Reading an antibody interface with heat-labile enterotoxin IIA, mutation by mutation

The target is the B chain of heat-labile enterotoxin IIA from Escherichia coli, and the binder is an antibody Fv. Every structure and binding change described here is a computational prediction, not an experimental observation.

Target sequence: QVYAGVSEHFRNICNQTTADIVAGVQLKKYIADVNTNTRGIYVVSNTGGVWYIPGGRDYPDNFLSGEIRKTAMAAILSDTKVNLCAKTSSSPNHIWAMELDRES

Starting design: VH: EVQLVQSGAEVKKPGASVKVSCKASGYTFKSQLIHWVRQAPGQGLEWIGGIELGDGDEYYRRKFQGRVTMTADTSTSTVYMELSSLRSEDTAVYYCARRGLPGTPGENHLLYWGQGTLVTVSS VL: DVQVTQSPSSLSASVGDRVTITCRSSQSIKDNSLFTFYSWYLHKPGKAPQLLIYDISKRLSGVPDRFSGSGSGTDFTLTISSLQPEDFATYYCLQNYDNRYTFGQGTKVEIK

Co-folded model of the target and the binder:
């Protein structure tokens, strides 16, 4: 099945970074982790992939990272796919931006 | 499908340099890290380092720092590993490898491997 | 750098035997749980290493269920419950900590 495309604006923003677009991701789990050194939020896709949402007091633009966390929660609760701008060289993969797309 | 294809075998003298290439194909992301691993005769596998295709960020095991240089050509999806000041103990099969695709099993582990490149250092 | 010690260095076994291989990391998984990943590889001469077990205990698709992994903290184990002719190879554990990799020394499993 073909997922509705990534918006032109989201593609342009992500392409200006070293991150990659990962389209049409179905998120299933939302995990908040308070362990030292790795505290933050991560999500698990229906294919078992694990994605880290960077954040924390000293993270640049942490307020905006909070909006990514809200978007992930909304996507999980509404069973709606997301498009990710992800740093896939990080281990685990890091989410730098997220697009919630109700178009199916 | 993801594939890694390496350049052919090399024979070098001590003190020379060798440059091995690894061309990636398939569903390759620009932020993909390509790692290099070697195995000398009678020895185990040894990680050398890695390089990110998109931004050229380099990661080296300390023992190779200063002798290894990695470069990337994103237009051809090719990375290069150059090892200088070769010694006989650098004789080994050199592999390139990458992690599994994002969001899939093996995404945090070396899943795809090149065929290996034999580098022989002899006088 | 993290050190990973693997044992035994070699073993002799017959088809049908149960074999167990262990690795010990100098770095506890508890201290680095979200950025530390453990895996096991099979390696035969003339071929590239083959991933068997990822994330400590998960089998990659197509890997027979006779292969199993377990572990916690600094100690990790690969078990082959009933050795088959194609399983005679060298096995390696691998630790990935934040894109830095450390292999165990390897275990050569030979036919008795």
């Amino acid at each position: 099945q073909v997922y509705a495309g990534v918006s032109e604006h989201f593609r342009n923003i992500c392409n200006q970074t070293t991150a990659d677009i990962v389209a049409g991701v179905q998120l299933k789990k939302y995990i908040a982790d308070v362990n030292t050194n790795t505290r933050g939020i991560y999500v698990v896709s229906n294919t078992g992939g694990v994605w880290y949402i960077p954040g924390g007091r000293d993270y640049p633009d942490n307020f905006l990272s909070g909006e990514i966390r809200k978007t992930a929660m909304a996507a999980i609760l509404s069973d709606t796919k997301v498009n990710l701008c992800a740093k896939t060289s990080s281990s685990p993969n890091h989410i730098w931006a997220m697009e919630l797309d109700r178009e199916s | 499908e993801v594939q890694l294809v390496q350049s052919g075998a090399e024979v070098k003298k001590p003190g020379a340099s060798v440059k091995v290439s690894c061309k990636a194909s398939g569903y390759t992301f620009k932020s993909q890290l390509i790692h290099w691993v070697r195995q000398a005769p009678g020895q185990g596998l040894e990680w050398i380092g890695g390089i990110e295709l998109g931004d050229g960020d380099e990661y080296y095991r300390r023992k190779f720092q200063g002798r290894v240089t990695m470069t990337a050509d994103t237009s051809t999806s090719t990375v290069y590993m150059e090892l200088s000041s070769l010694r006989s103990e650098d004789t080994a099969v050199y592999y390139c490898a990458r992690r599994g695709l994002p969001g899939t099993p093996g995404e945090n582990h070396l899943l795809y491997w090149g065929q290996g490149t034999l580098v022989t250092v002899s006088s | 750098d993290v050190q990973v010690t693997q044992s035994p260095s070699s073993l002799s076994a017959s088809v049908g035997d149960r074999v167990t291989i262990t690795c010990r990391s100098s770095q506890s998984i508890k201290d680095n749980s979200l950025f530390t990943f453990y895996s096991w590889y099979l390696h035969k001469p003339g071929k590239a290493p083959q991933l068997l077990i990822y994330d400590i205990s998960k089998r990659l698709s197509g890997v027979p269920d006779r292969f199993s992994g377990s572990g916690s903290g600094t100690d990790f184990t690969l078990t082959i419950s009933s050795l088959q002719p194609e399983d005679f190879a060298t096995y390696y554990c691998l630790q990935n900590y934040d894109n830095r990799y450390t292999f165990g020394q390897g275990t050569k499993v030979e036919i008795k």

Binder residues are marked HC (heavy chain) or LC (light chain) and numbered sequentially along each chain, not by an antibody scheme.

The starting design gathers around the target's Thr88–Pro92 loop, whose serines meet HC Leu33, Glu52, Arg99 and Asn108 and LC Asn96 and Asn99. To one side, HC Phe29, Lys30 and Ser31 hold target Asp20, while HC Glu52 and Asp55 form salt bridges with target Lys87. Elsewhere, HC Glu107 lies against target Gly49, and LC Leu34 against target Tyr42. Each step mutates the best design so far, the incumbent, and is judged against it.

Step 1. HC E52Y with LC F37H. Predicted outcome: no appreciable change in affinity. In CDR-H2, tyrosine gives up the salt bridge to target Lys87 but still rests on Ser89 and bonds to its backbone. LC position 37 only grazes the target before and after. The pose shifts, so losses and gains may cancel. Neither mutation is kept.

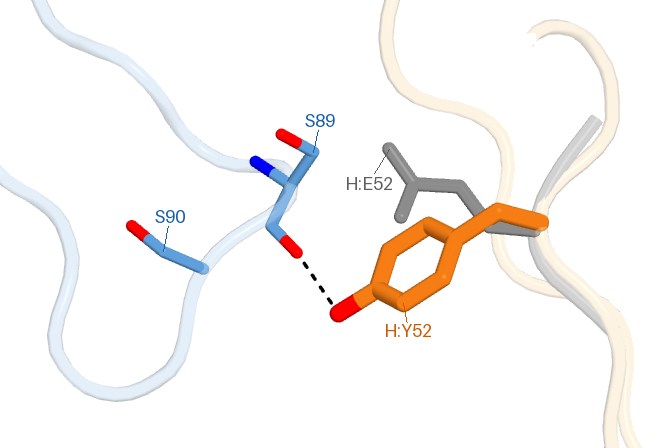
HC E52Y near target Ser89 and Ser90, with the old binder overlaid on the new pose, the old side chain gray, the new one orange and target residues blue. These views use one predicted model apiece and draw its polar contacts as dashes; the text goes by what most predictions agree on, which may be fewer bonds.

Step 2. The HC E107M variant should bind less tightly than the incumbent. In CDR-H3, glutamate hydrogen-bonds to target Asn93 and the Val50 backbone. Methionine keeps the Gly49 contact and adds Trp51, but that packing apparently cannot repay the lost polar bonds. Glutamate stays.

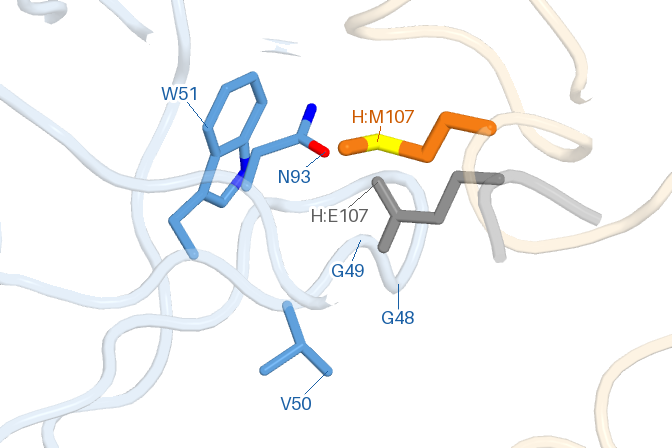
HC E107M beside target Gly49, Val50, Trp51 and Asn93.

Step 3. For HC S31Y with HC E107F, the predicted affinity shows a steep decline from the incumbent. The CDR-H1 serine bonds to target Asp20 and Thr88, and the glutamate to Val50 and Asn93. The variant has no reliable placement, so its contacts cannot be read. Bulky rings may disrupt these polar sites, but the blame cannot be divided.

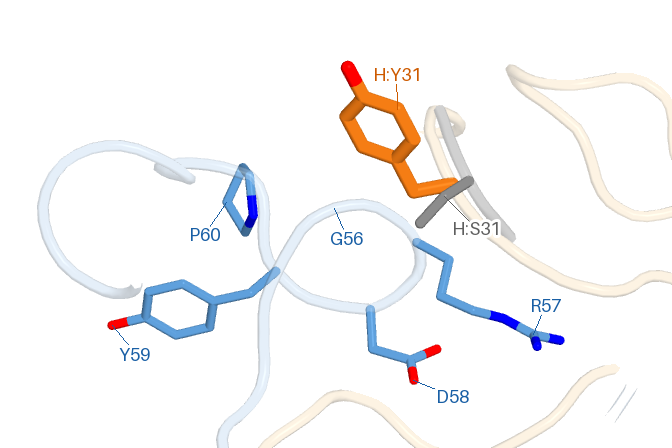
HC S31Y with target Gly56 through Pro60, the old binder overlaid on the new pose.

Step 4. With HC L33A and HC G106A, modelled binding holds steady. Shortening the leucine leaves it just brushing target Ser89, and HC position 106 makes no lasting contact either way. The leucine's packing seems dispensable in this pairing, but the incumbent stands.

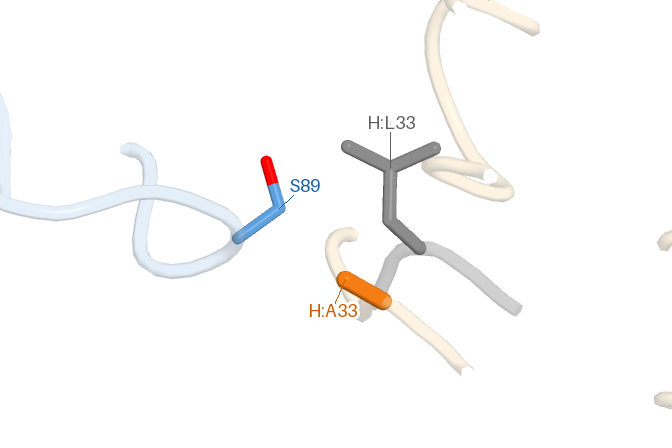
HC L33A beside target Ser89.

Step 5. HC E52H. Predicted outcome: a gain of affinity. Histidine trades the salt bridge to target Lys87 and the hydrogen bond to Ser89 for a bond to the Thr88 backbone, while staying against Ser89. LC Asp98 also gains a bond to target Ser91. Fitting this loop may matter more here than pairing charges. The variant becomes the incumbent.

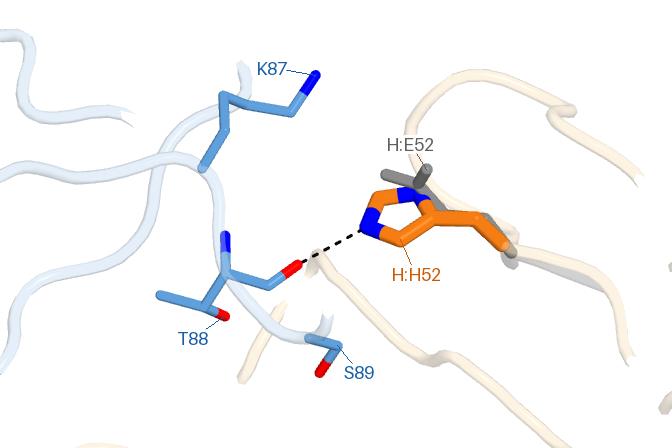
HC E52H near target Lys87, Thr88 and Ser89, the old binder overlaid on the new pose.

Step 6. The HC G103D variant is expected to bind more weakly than the incumbent. Where the CDR-H3 glycine hardly meets the target, aspartate bonds to Gln1, Ser45 and Thr47 and leans on Val25. However, HC Ser31, His52 and Pro105 lose contacts. Those losses, or the cost of stripping water from a carboxylate, may outweigh the new bonds.

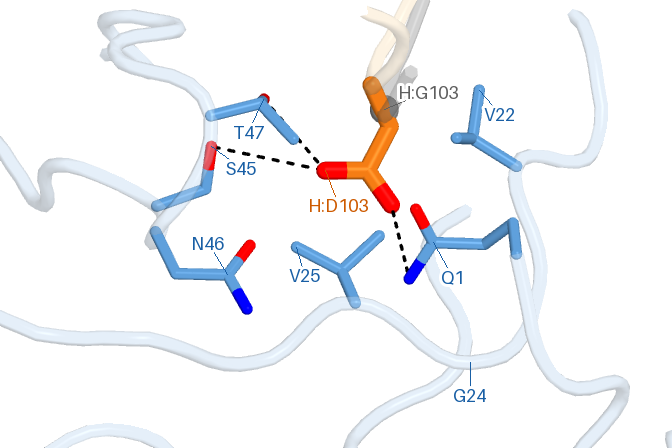
HC G103D among target Gln1, Val25, Ser45 and Thr47.

Step 7. For LC L34W with LC D98S, computed affinity shows no real departure from the incumbent. The CDR-L1 tryptophan keeps target Tyr42, exchanges Val50 for Ile31 and bonds to Asp33. The CDR-L3 serine loses the aspartate's bond to target Ser91. The effects may offset each other or both be small, and neither mutation is retained.

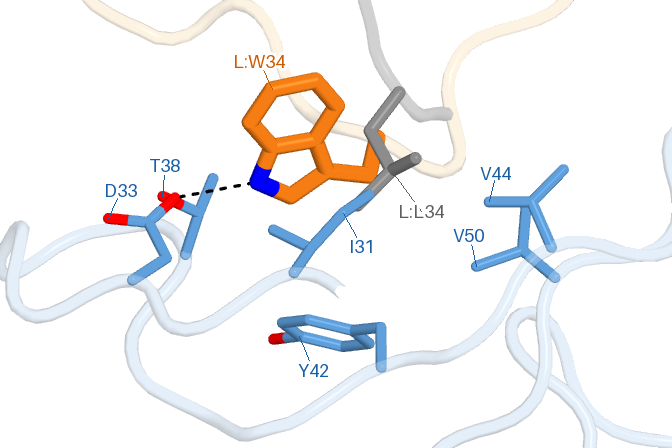
LC L34W among target Ile31, Asp33, Tyr42 and Val50.

Step 8. With HC R99Q, modelled binding drops sharply. Arginine reaches from CDR-H3 to the backbone of target Ser90, whereas the glutamine variant yields no trustworthy structure of the complex. The shorter side chain may leave this part of the interface unsupported, though there are no contacts to confirm it.

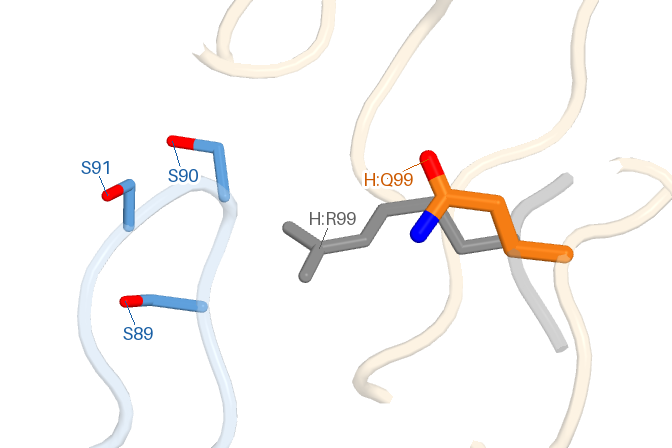
HC R99Q near target Ser89, Ser90 and Ser91.

Step 9. HC S31T. Predicted outcome: a slight loss of affinity. Threonine still bonds to target Asp20 and Thr88 and now touches Lys87, but the backbone bond to Ser89 disappears, as does the packing of HC His52 there. The extra methyl group may nudge a close fit out of line.

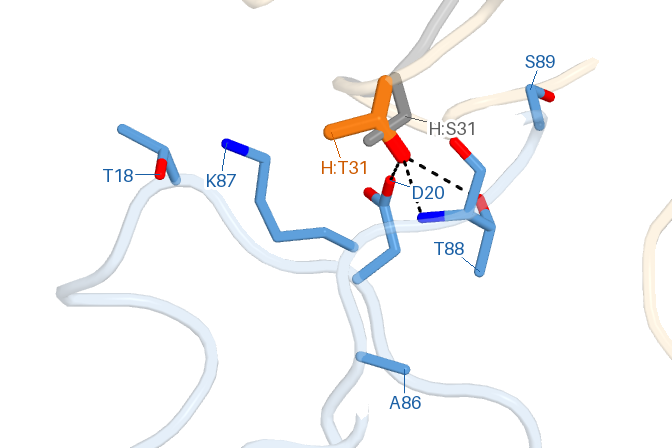
HC S31T among target Asp20, Lys87, Thr88 and Ser89.

Step 10. The HC H52Q variant is predicted to bind less tightly than the incumbent. Glutamine loses histidine's bond to the target Thr88 backbone and only skims Thr18, Lys87 and Ser89, and the pose shifts. Being polar is apparently not enough if the side chain fails to settle against the loop.

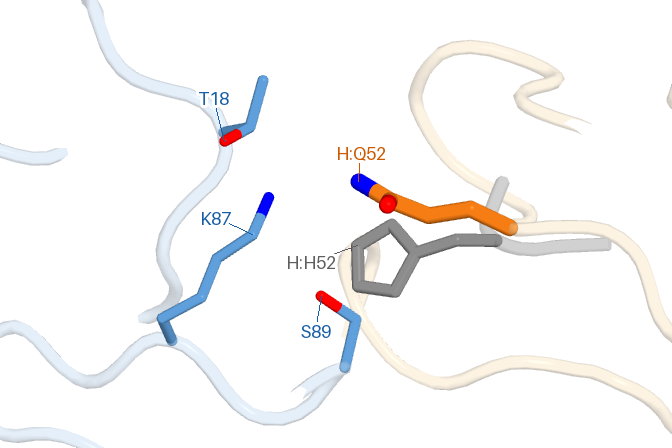
HC H52Q near target Thr18, Lys87 and Ser89, the old binder overlaid on the new pose.

Step 11. For HC T104G, computed affinity declines from the incumbent. Threonine only brushes target Thr47, and glycine makes no stable contact. Yet HC Pro102 lets go of target Val22, and HC Pro105 and Glu107 lose contacts with Thr47. This suggests that threonine helps shape CDR-H3 and that flexible glycine loosens it.

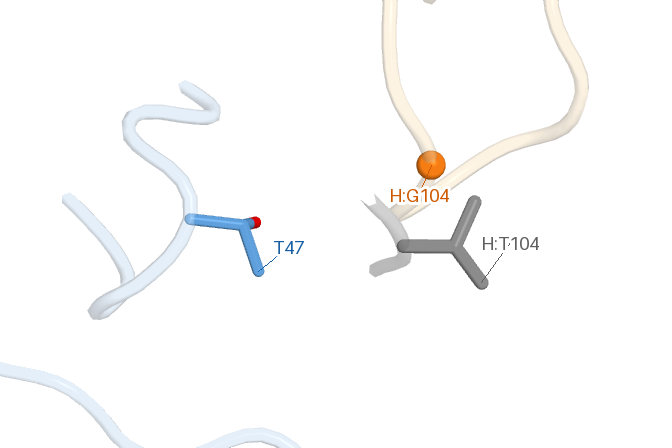
HC T104G beside target Thr47.

Step 12. With HC F29Y, modelled binding rises slightly. Either ring lies against target Asp20, and the added hydroxyl makes no new bond to the target, so the contacts do not explain the gain. The mutation joins HC His52 in the incumbent.

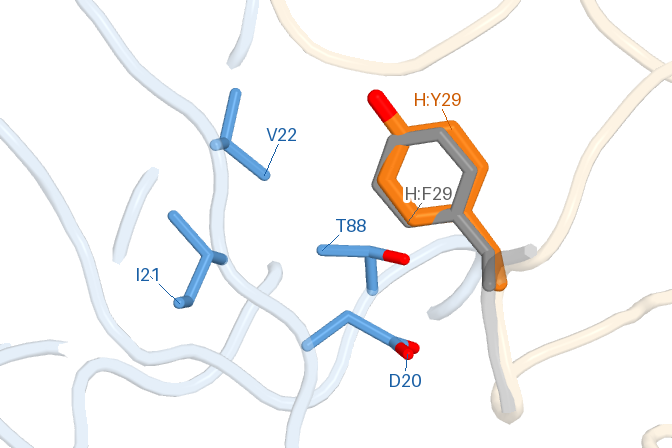
HC F29Y near target Asp20, Ile21, Val22 and Thr88.

Step 13. HC H52D with HC G103N. Predicted outcome: a gain of affinity. Aspartate stays against target Ser89 and bonds to it in place of the Thr88 backbone. Asparagine reaches beyond glycine to bond to the target Gly24 backbone and rest on Val25. A neutral amide may suit that spot better than the carboxylate of step 6, but neither mutation is tested alone, so neither can take the credit. Both are carried forward.

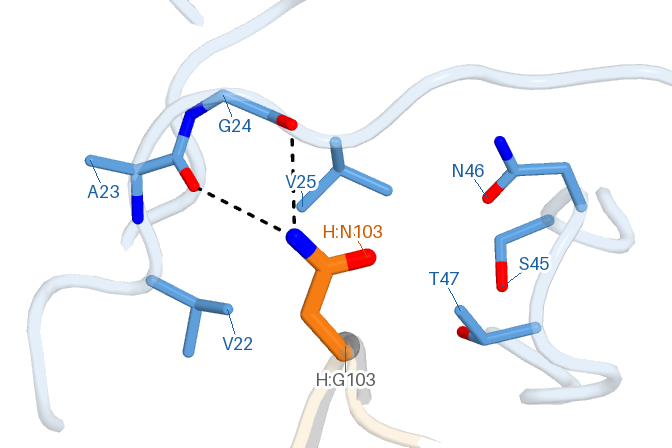
HC G103N among target Val22, Gly24, Val25 and Thr47.

Step 14. The HC R99Y variant is expected to bind about as well as the incumbent. Tyrosine replaces the bond to the target Ser90 backbone with bonds to Thr88 and lies along Thr88–Ser90, while HC Leu33 and Asp52 lose their hold on Ser89. Read alongside step 8, this suggests that size and reach count for more here than positive charge. Arginine stays.

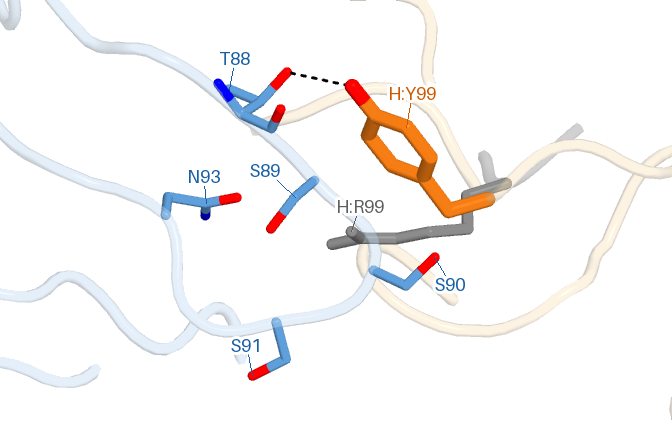
HC R99Y near target Thr88 through Ser91 and Asn93.

Step 15. For HC T104H, predicted affinity falls slightly below the incumbent's. Histidine, like threonine, scarcely meets target Thr47, but HC Asn103 and Glu107 lose their bonds to the backbones of target Gly24 and Gly49, respectively. As in step 11, this position seems to act through its neighbors.

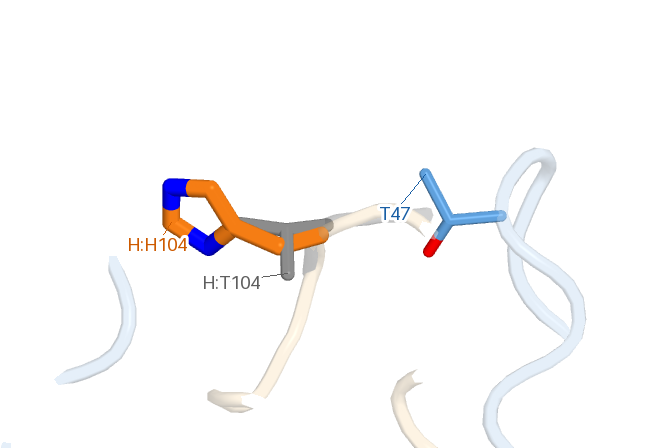
HC T104H beside target Thr47.

Step 16. With LC N32L, modelled binding stays about level. Asparagine only grazes target Thr38, and leucine finds no steady partner. LC Asp31 gains contact with target Asn37, while LC Leu34 loses packing and HC Asn103 loses its bond to target Gly24. These changes may balance, and the mutation is not kept.

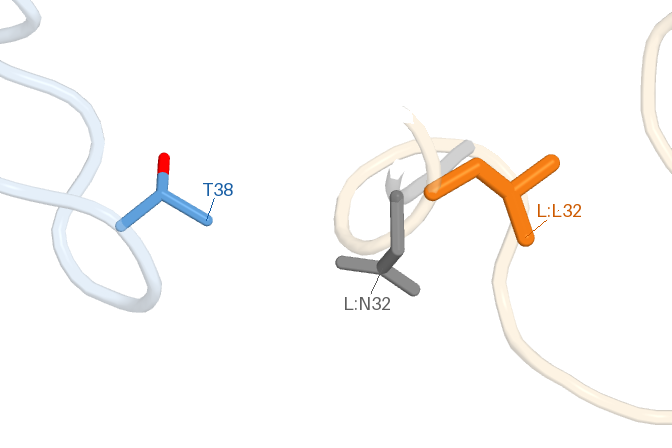
LC N32L beside target Thr38.

The best design overall is the one from step 13. Relative to the start it carries HC F29Y, E52D (by way of histidine) and G103N, and it is predicted to bind far better.

Final design: VH: EVQLVQSGAEVKKPGASVKVSCKASGYTYKSQLIHWVRQAPGQGLEWIGGIDLGDGDEYYRRKFQGRVTMTADTSTSTVYMELSSLRSEDTAVYYCARRGLPNTPGENHLLYWGQGTLVTVSS VL: DVQVTQSPSSLSASVGDRVTITCRSSQSIKDNSLFTFYSWYLHKPGKAPQLLIYDISKRLSGVPDRFSGSGSGTDFTLTISSLQPEDFATYYCLQNYDNRYTFGQGTKVEIK

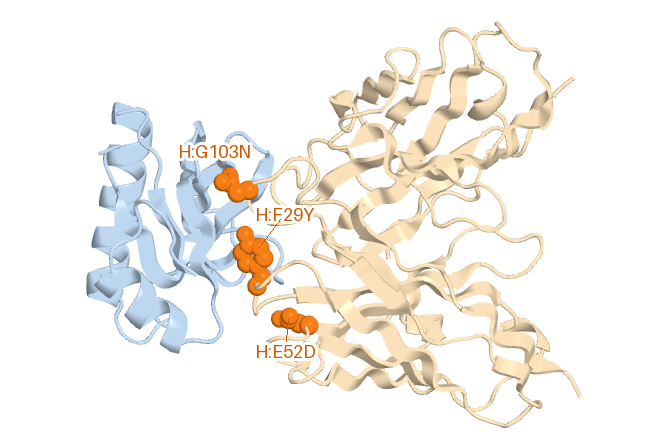
The whole final complex, with the target pale blue, the binder pale orange and side chains that differ from the start as orange spheres.

Against this target, the predictions favor a close polar fit around the Thr88–Pro92 loop, often through bonds to its backbone. HC position 52 does best with a side chain seated on target Ser89: histidine, or aspartate when paired with an HC Asn103 that reaches target Gly24 and Val25. HC position 99 favors a large hydrogen-bonding residue, arginine or tyrosine. Around target Asp20, the preferred arrangement is a ring at HC 29, with tyrosine slightly ahead, and a small serine at HC 31, flanking the unmutated HC Lys30. HC Glu107 supplies polar bonds near target Gly49, HC Thr104 appears to support CDR-H3, and LC Leu34 and Phe35 provide hydrophobic packing around target Tyr42.

The predictions disfavor glutamine at HC 52 or 99, aspartate at HC 103, glycine or histidine at HC 104, a hydrophobic residue at HC 107 and extra bulk at HC 31. New contacts alone are a poor guide, so check what each mutation costs its neighbors.